Interviewer: The target is a Fic family protein from Eubacteriales, possibly just one domain of it: MAQREDRGVYRKIPVKIMGAENEPPQPYMVPIFMEQLIKEHKEQKKKMHLIEAVSRFHLEFEGIHPFIDGNGRTGRQLLNFELMQEGYLPINVKFTDRRKYYDAFQSYHIEQNAEPMIQLIGGYVEEELDKYLEIVIGEV

The starting minibinder is: MSDKEIIRRTRKIRKKLIEILTNDNPNPIEELQELLKEANELLVELEKELTDENKEYLAEVKSFVYMAEQIIKGEPGNFKQMRKIFKALAE

Designer: All structures and binding effects here come from computed models of the complex, not from measurements.

Interviewer: True or false: A59L in the binder would outperform the starting design.

Designer: False, the two are predicted to be about level. In helix 3, alanine touches the target's Y132, and leucine also reaches its L89 and I135. The extra nonpolar contact brings no clear benefit, so the start remains our baseline.

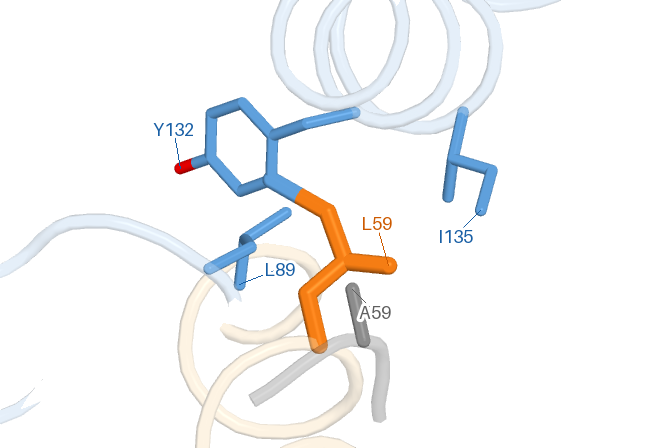
A59L beside target L89, Y132 and I135, with the old side chain gray, the new one orange and target residues blue. Here and below, any dashes link polar atoms that lie close in one sampled model; the text counts only contacts that most of the models share.

Interviewer: Does N78T/K80R, in helix 4, impair binding?

Designer: No, predicted binding is about the same. Threonine keeps asparagine's contact with target F67 but loses its hydrogen bond to the target's D69 backbone. Arginine gives up lysine's contact with target G8. The binder shifts and helix 1 gains contacts, which may compensate. Neither change is kept.

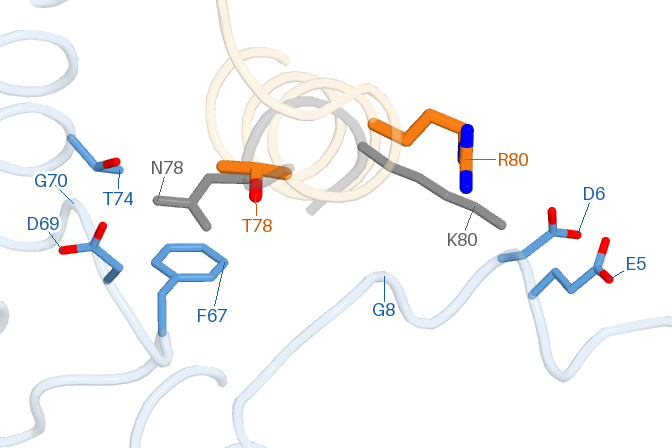
N78T/K80R with target residues including G8, F67 and D69.

Interviewer: If K62E/M82I were the only difference from the baseline, would binding stay the same?

Designer: No, it is predicted to increase greatly, and this becomes the baseline. Position 62, in helix 3, has no lasting target contact before or after. In helix 4, M82 lies against target T74 and Q77, whereas isoleucine meets T74 and F67. The binder repositions, bringing its K4 onto target I135 and its R11 onto target L89 and P90. A branched side chain may fit better beside F67, but the credit belongs to the pair.

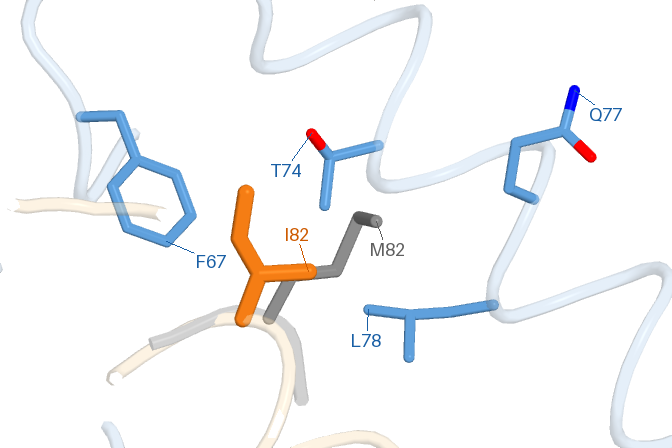
M82I with target F67, T74, Q77 and L78.

Interviewer: True or false: G77A would beat this new baseline.

Designer: False, it is predicted to do far worse. The glycine in helix 4 just grazes target V9, and alanine holds no contact. The binder moves, losing those new K4 and R11 contacts. Perhaps even a methyl group hinders close approach to the target's loop. Glycine stays.

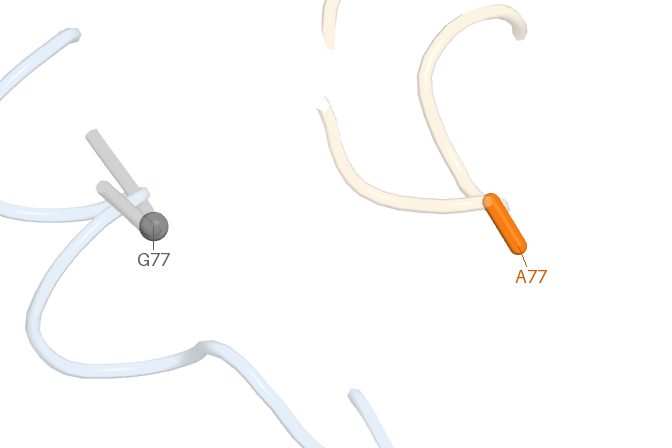
G77A, with the old binder laid onto the new pose and no target residue near enough to draw.

Interviewer: Does the binder change L89M impair binding?

Designer: Yes, severely, in the prediction. This leucine, late in helix 4, nestles against target F57, L78, F81 and E82. Methionine reaches the target's I38 and H41 but leaves its L78, and the binder's E60 loses a hydrogen bond to target Q77. The site may prefer leucine's compact, branched shape, so we keep it.

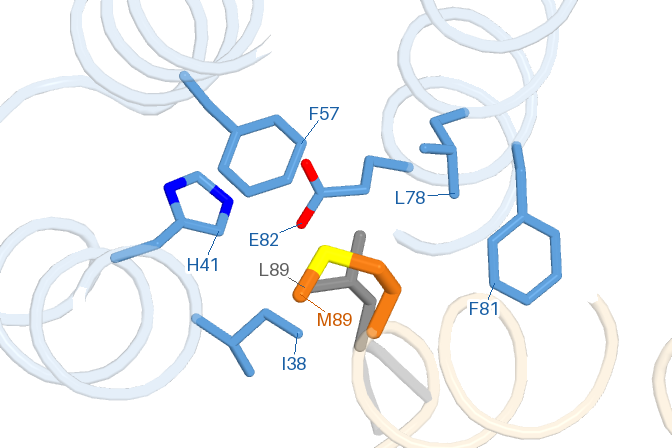
L89M among target I38, H41, F57, L78, F81 and E82.

Interviewer: With F86L alone, would binding remain the same?

Designer: No, it is expected to fall sharply. The helix 4 phenylalanine spans target Q77, L78 and F81, while leucine misses Q77. The binder shifts, and its K4 and R11 lose contacts. The broad ring probably fills a surface that leucine cannot, and it stays.

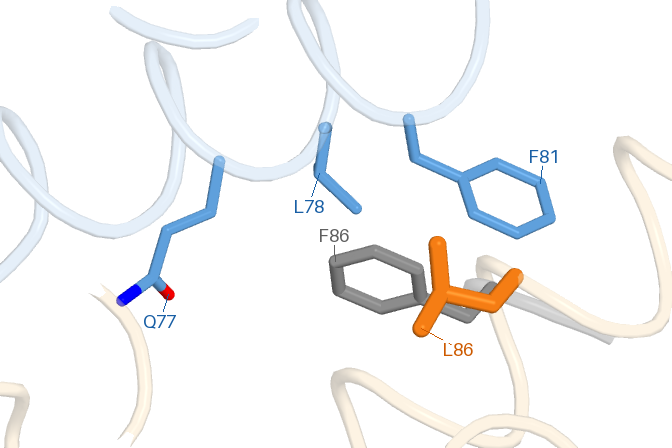
F86L against target Q77, L78 and F81.

Interviewer: True or false: Y66F would outperform the baseline.

Designer: False, it is predicted to underperform. Y66, in helix 3, rests on target R73 and hydrogen-bonds to target D69. Phenylalanine keeps R73 and touches the target's G70, but has no hydroxyl to offer the aspartate. That likely explains the drop, and tyrosine stays.

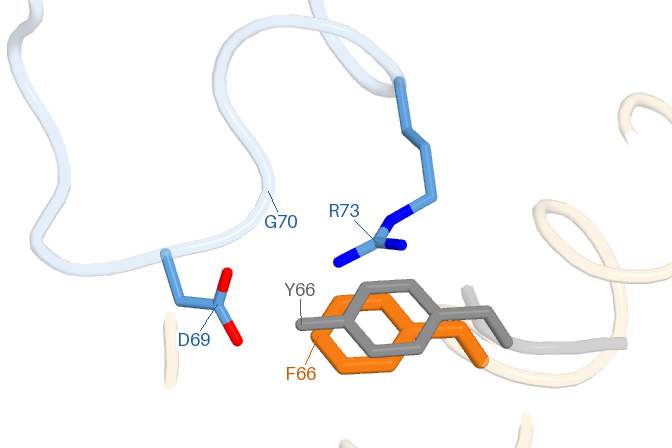
Y66F near target D69, G70 and R73.

Interviewer: Does E56Y, also in helix 3, impair binding?

Designer: Yes, modelled binding weakens. Glutamate forms a salt bridge with target K131, though it also sits near the target's negative E128. Tyrosine keeps the contacts with target N92 and K94 and hydrogen-bonds to E128 and the N92 backbone. But the K131 bridge goes, as does one between binder R11 and E128. Those charge pairs seem worth more, so the baseline stands.

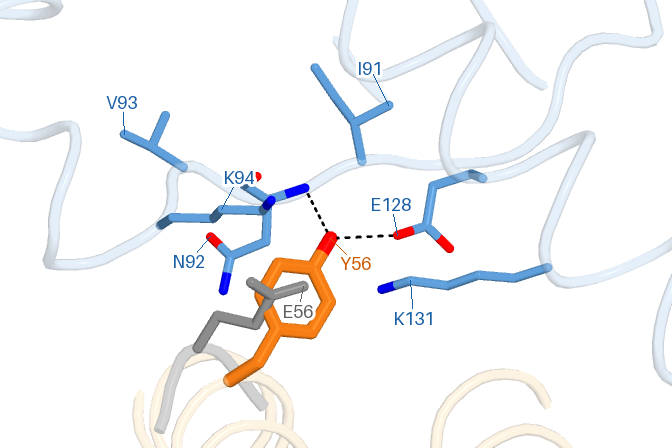
E56Y with target residues including N92, K94, E128 and K131.

Interviewer: Would binding be unchanged with only N78M?

Designer: No, it is predicted to increase, so N78M joins the baseline. Both side chains touch target F67, but with methionine, binder G77 gains a backbone hydrogen bond to target V9, and binder Q81 meets target G8. In this pose the asparagine has no hydrogen bond to the target to lose. A flexible, nonpolar side chain may suit the aromatic ring and help settle helix 4 against the loop.

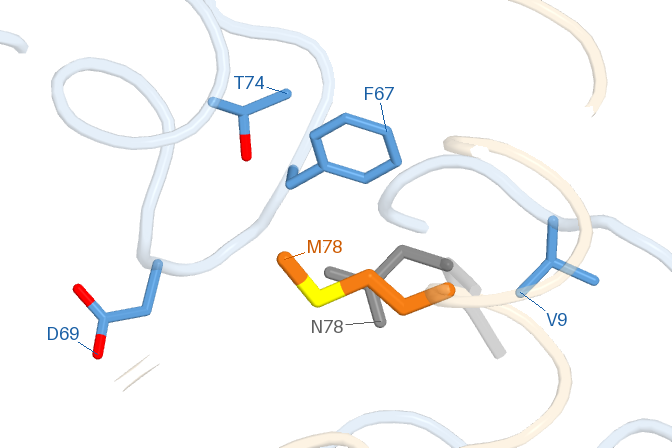
N78M with target V9, F67, D69 and T74.

Interviewer: True or false: M78I/L89W would improve on that.

Designer: False, the prediction is far worse, with no reliable placement of the binder. In the baseline, M78 touches target F67, and binder L89 fits among target I38, F57, L78 and E82. Tryptophan may be too bulky there, but isoleucine could also contribute. Both are dropped.

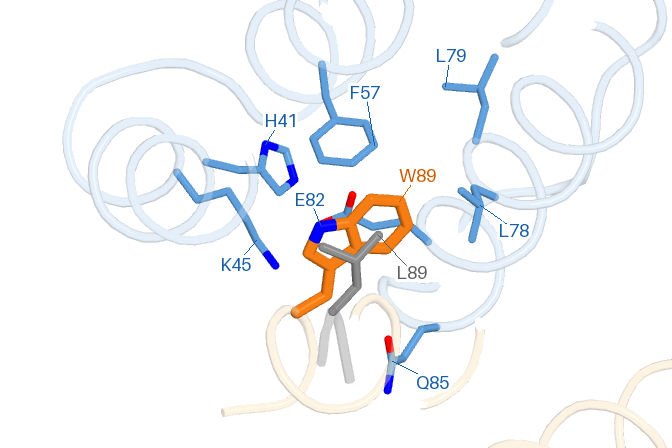
L89W with target residues including H41, F57, L78 and E82.

Interviewer: Does K4E/F86L impair binding?

Designer: Yes, predicted binding drops heavily. Position 4, in helix 1, still touches target I135, but glutamate puts a negative charge near target E139. Leucine again misses target Q77. Since F86L fares badly alone, we cannot tell what repulsion adds. Neither is kept.

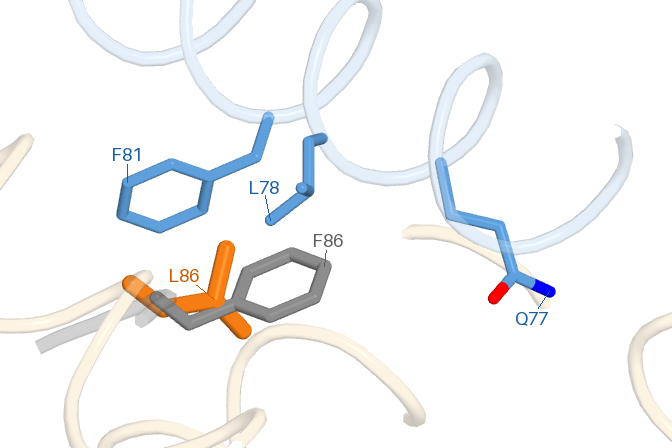
F86L beside target Q77, L78 and F81.

Interviewer: If I7K/F79Q were the only difference, would binding hold steady?

Designer: No, a large decrease is predicted. I7, in helix 1, leans on target K131, while lysine finds no stable partner. Position 79, in helix 4, has no steady target contact either way. The binder shifts, losing K4 and R11 contacts. This design cannot separate the changes, and we keep neither.

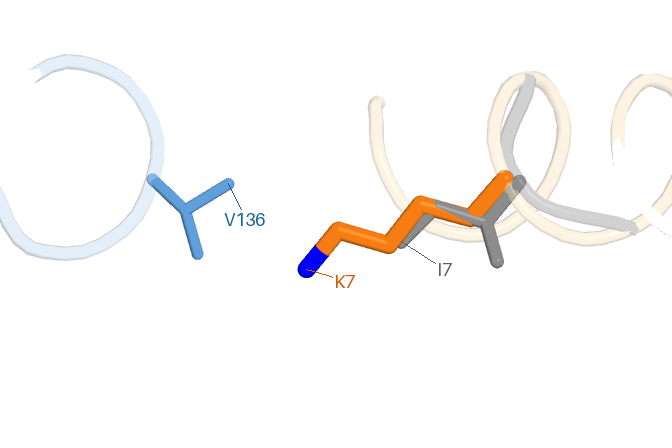
I7K near target V136, with the old binder laid onto the new pose.

Interviewer: True or false: F79Q by itself would outperform the baseline.

Designer: False, it is predicted to be much worse, and the complex has no dependable arrangement. Target contacts don't explain this, since F79 makes no lasting ones. Its ring may support the binder's own fold. It stays.

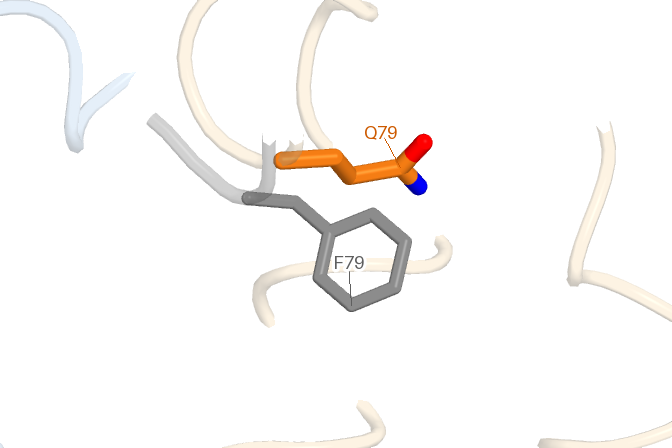
F79Q, with no target residue close enough to draw.

Interviewer: Does L17Y, in helix 1, impair binding?

Designer: No, predicted binding is essentially intact. Leucine touches target Q77, and tyrosine adds a hydrogen bond to it. Binder E60 and S63 also gain hydrogen bonds, while binder R11 loses its contacts with target L89, P90 and E128. Gains and losses may cancel, and the baseline is unchanged.

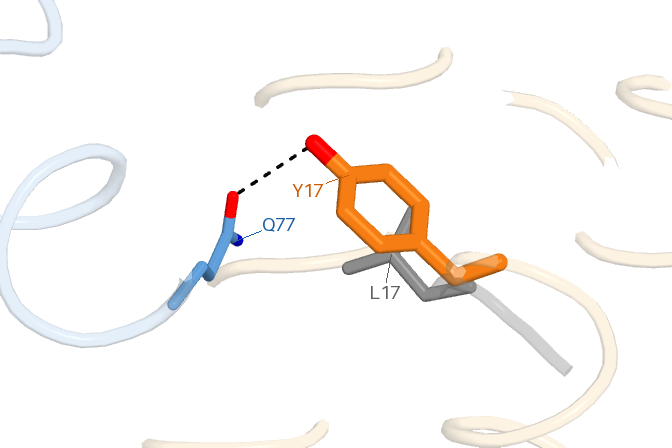
L17Y beside target Q77.

Interviewer: With N78M now in place, would Y66F leave binding the same?

Designer: No, it is predicted to fall steeply. The hydrogen bond to target D69 disappears again, and this time binder R11 loses contacts too. Removing the hydroxyl costs in both backgrounds, suggesting that this bond matters. We keep tyrosine.

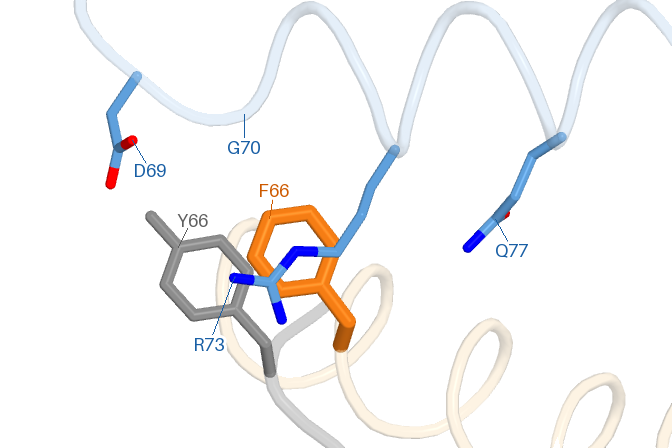
Y66F with target D69, G70, R73 and Q77.

Interviewer: True or false: R14V/Q81V would beat the baseline.

Designer: False, it is expected to do far worse, and the binder finds no convincing position. R14, in helix 1, touches target N80 and P90 and hydrogen-bonds to target N92. Q81, in helix 4, lies along target G8, V9, Y10 and F67, hydrogen-bonding to Y10. Valine is short and has no polar group, so either change could be responsible. Both are discarded.

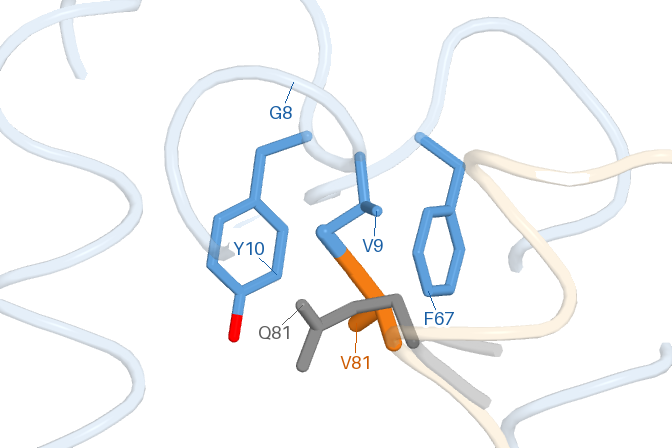
Q81V with target G8, V9, Y10 and F67.

Interviewer: Does F64N/Q81V impair binding?

Designer: Yes, markedly, according to the model. In helix 3, asparagine trades F64's packing on target Q77 for a hydrogen bond. Valine still touches target Y10 and F67 but loses G8, V9 and the Y10 hydrogen bond. Q81V is suspect, though it never appears alone. The baseline stands.

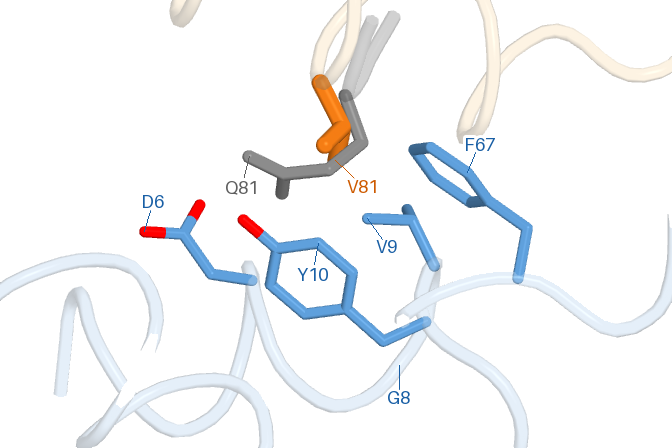
Q81V near target D6, G8, V9, Y10 and F67.

Interviewer: If I7K were the only difference, would binding remain the same?

Designer: No, a large decrease is predicted. Isoleucine packs against target K131, whereas lysine sets a positive charge beside it. Binder R11 and R14 also lose contacts, so repulsion may be unsettling helix 1. Isoleucine stays.

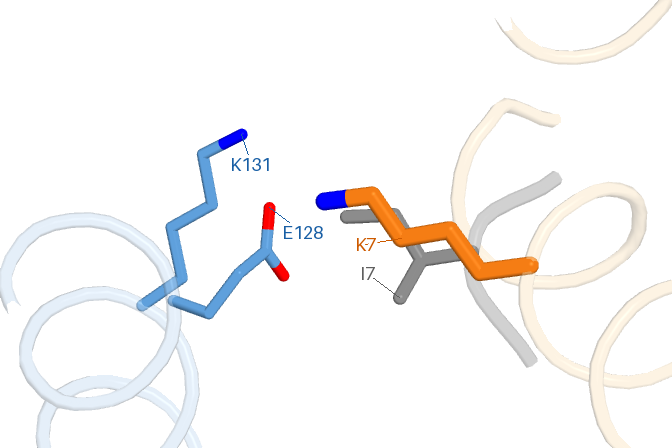
I7K near target E128 and K131.

Interviewer: Which design is best overall?

Designer: The one carrying K62E/N78M/M82I. It is predicted to bind far better than the start, with a confidently modelled interface: MSDKEIIRRTRKIRKKLIEILTNDNPNPIEELQELLKEANELLVELEKELTDENKEYLAEVESFVYMAEQIIKGEPGMFKQIRKIFKALAE

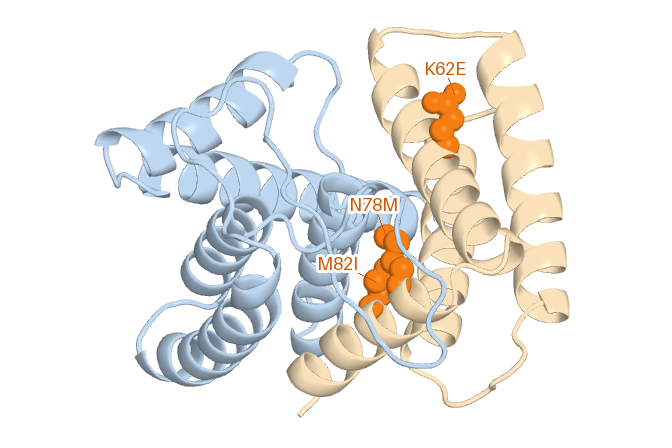
The whole final complex, with the target pale blue, the binder pale orange and side chains that differ from the start as orange spheres.

Interviewer: What does this target want from a binder?

Designer: The predictions favor a closely fitted, largely nonpolar helix 4. That means methionine at 78 against target F67, phenylalanine at 86 across target Q77, L78 and F81, and leucine at 89 by target F57. Isoleucine at 82 belongs there too, although its support comes only alongside K62E. Glycine at 77 and probably glutamine at 81 suit the target's loop from G8 to Y10.

In helix 3, they favor tyrosine at 66 for its hydrogen bond to target D69, and glutamate at 56 for its salt bridge to target K131. Helix 1 contributes a nonpolar I7 against that same lysine, with R11 and R14 reaching the target around P90.

They argue against a positive charge at 7, a smaller side chain at 86, methionine at 89 and even alanine at 77. F79 is worth preserving despite having no steady target contact. And extra contacts alone, as with A59L or L17Y, need not improve predicted binding.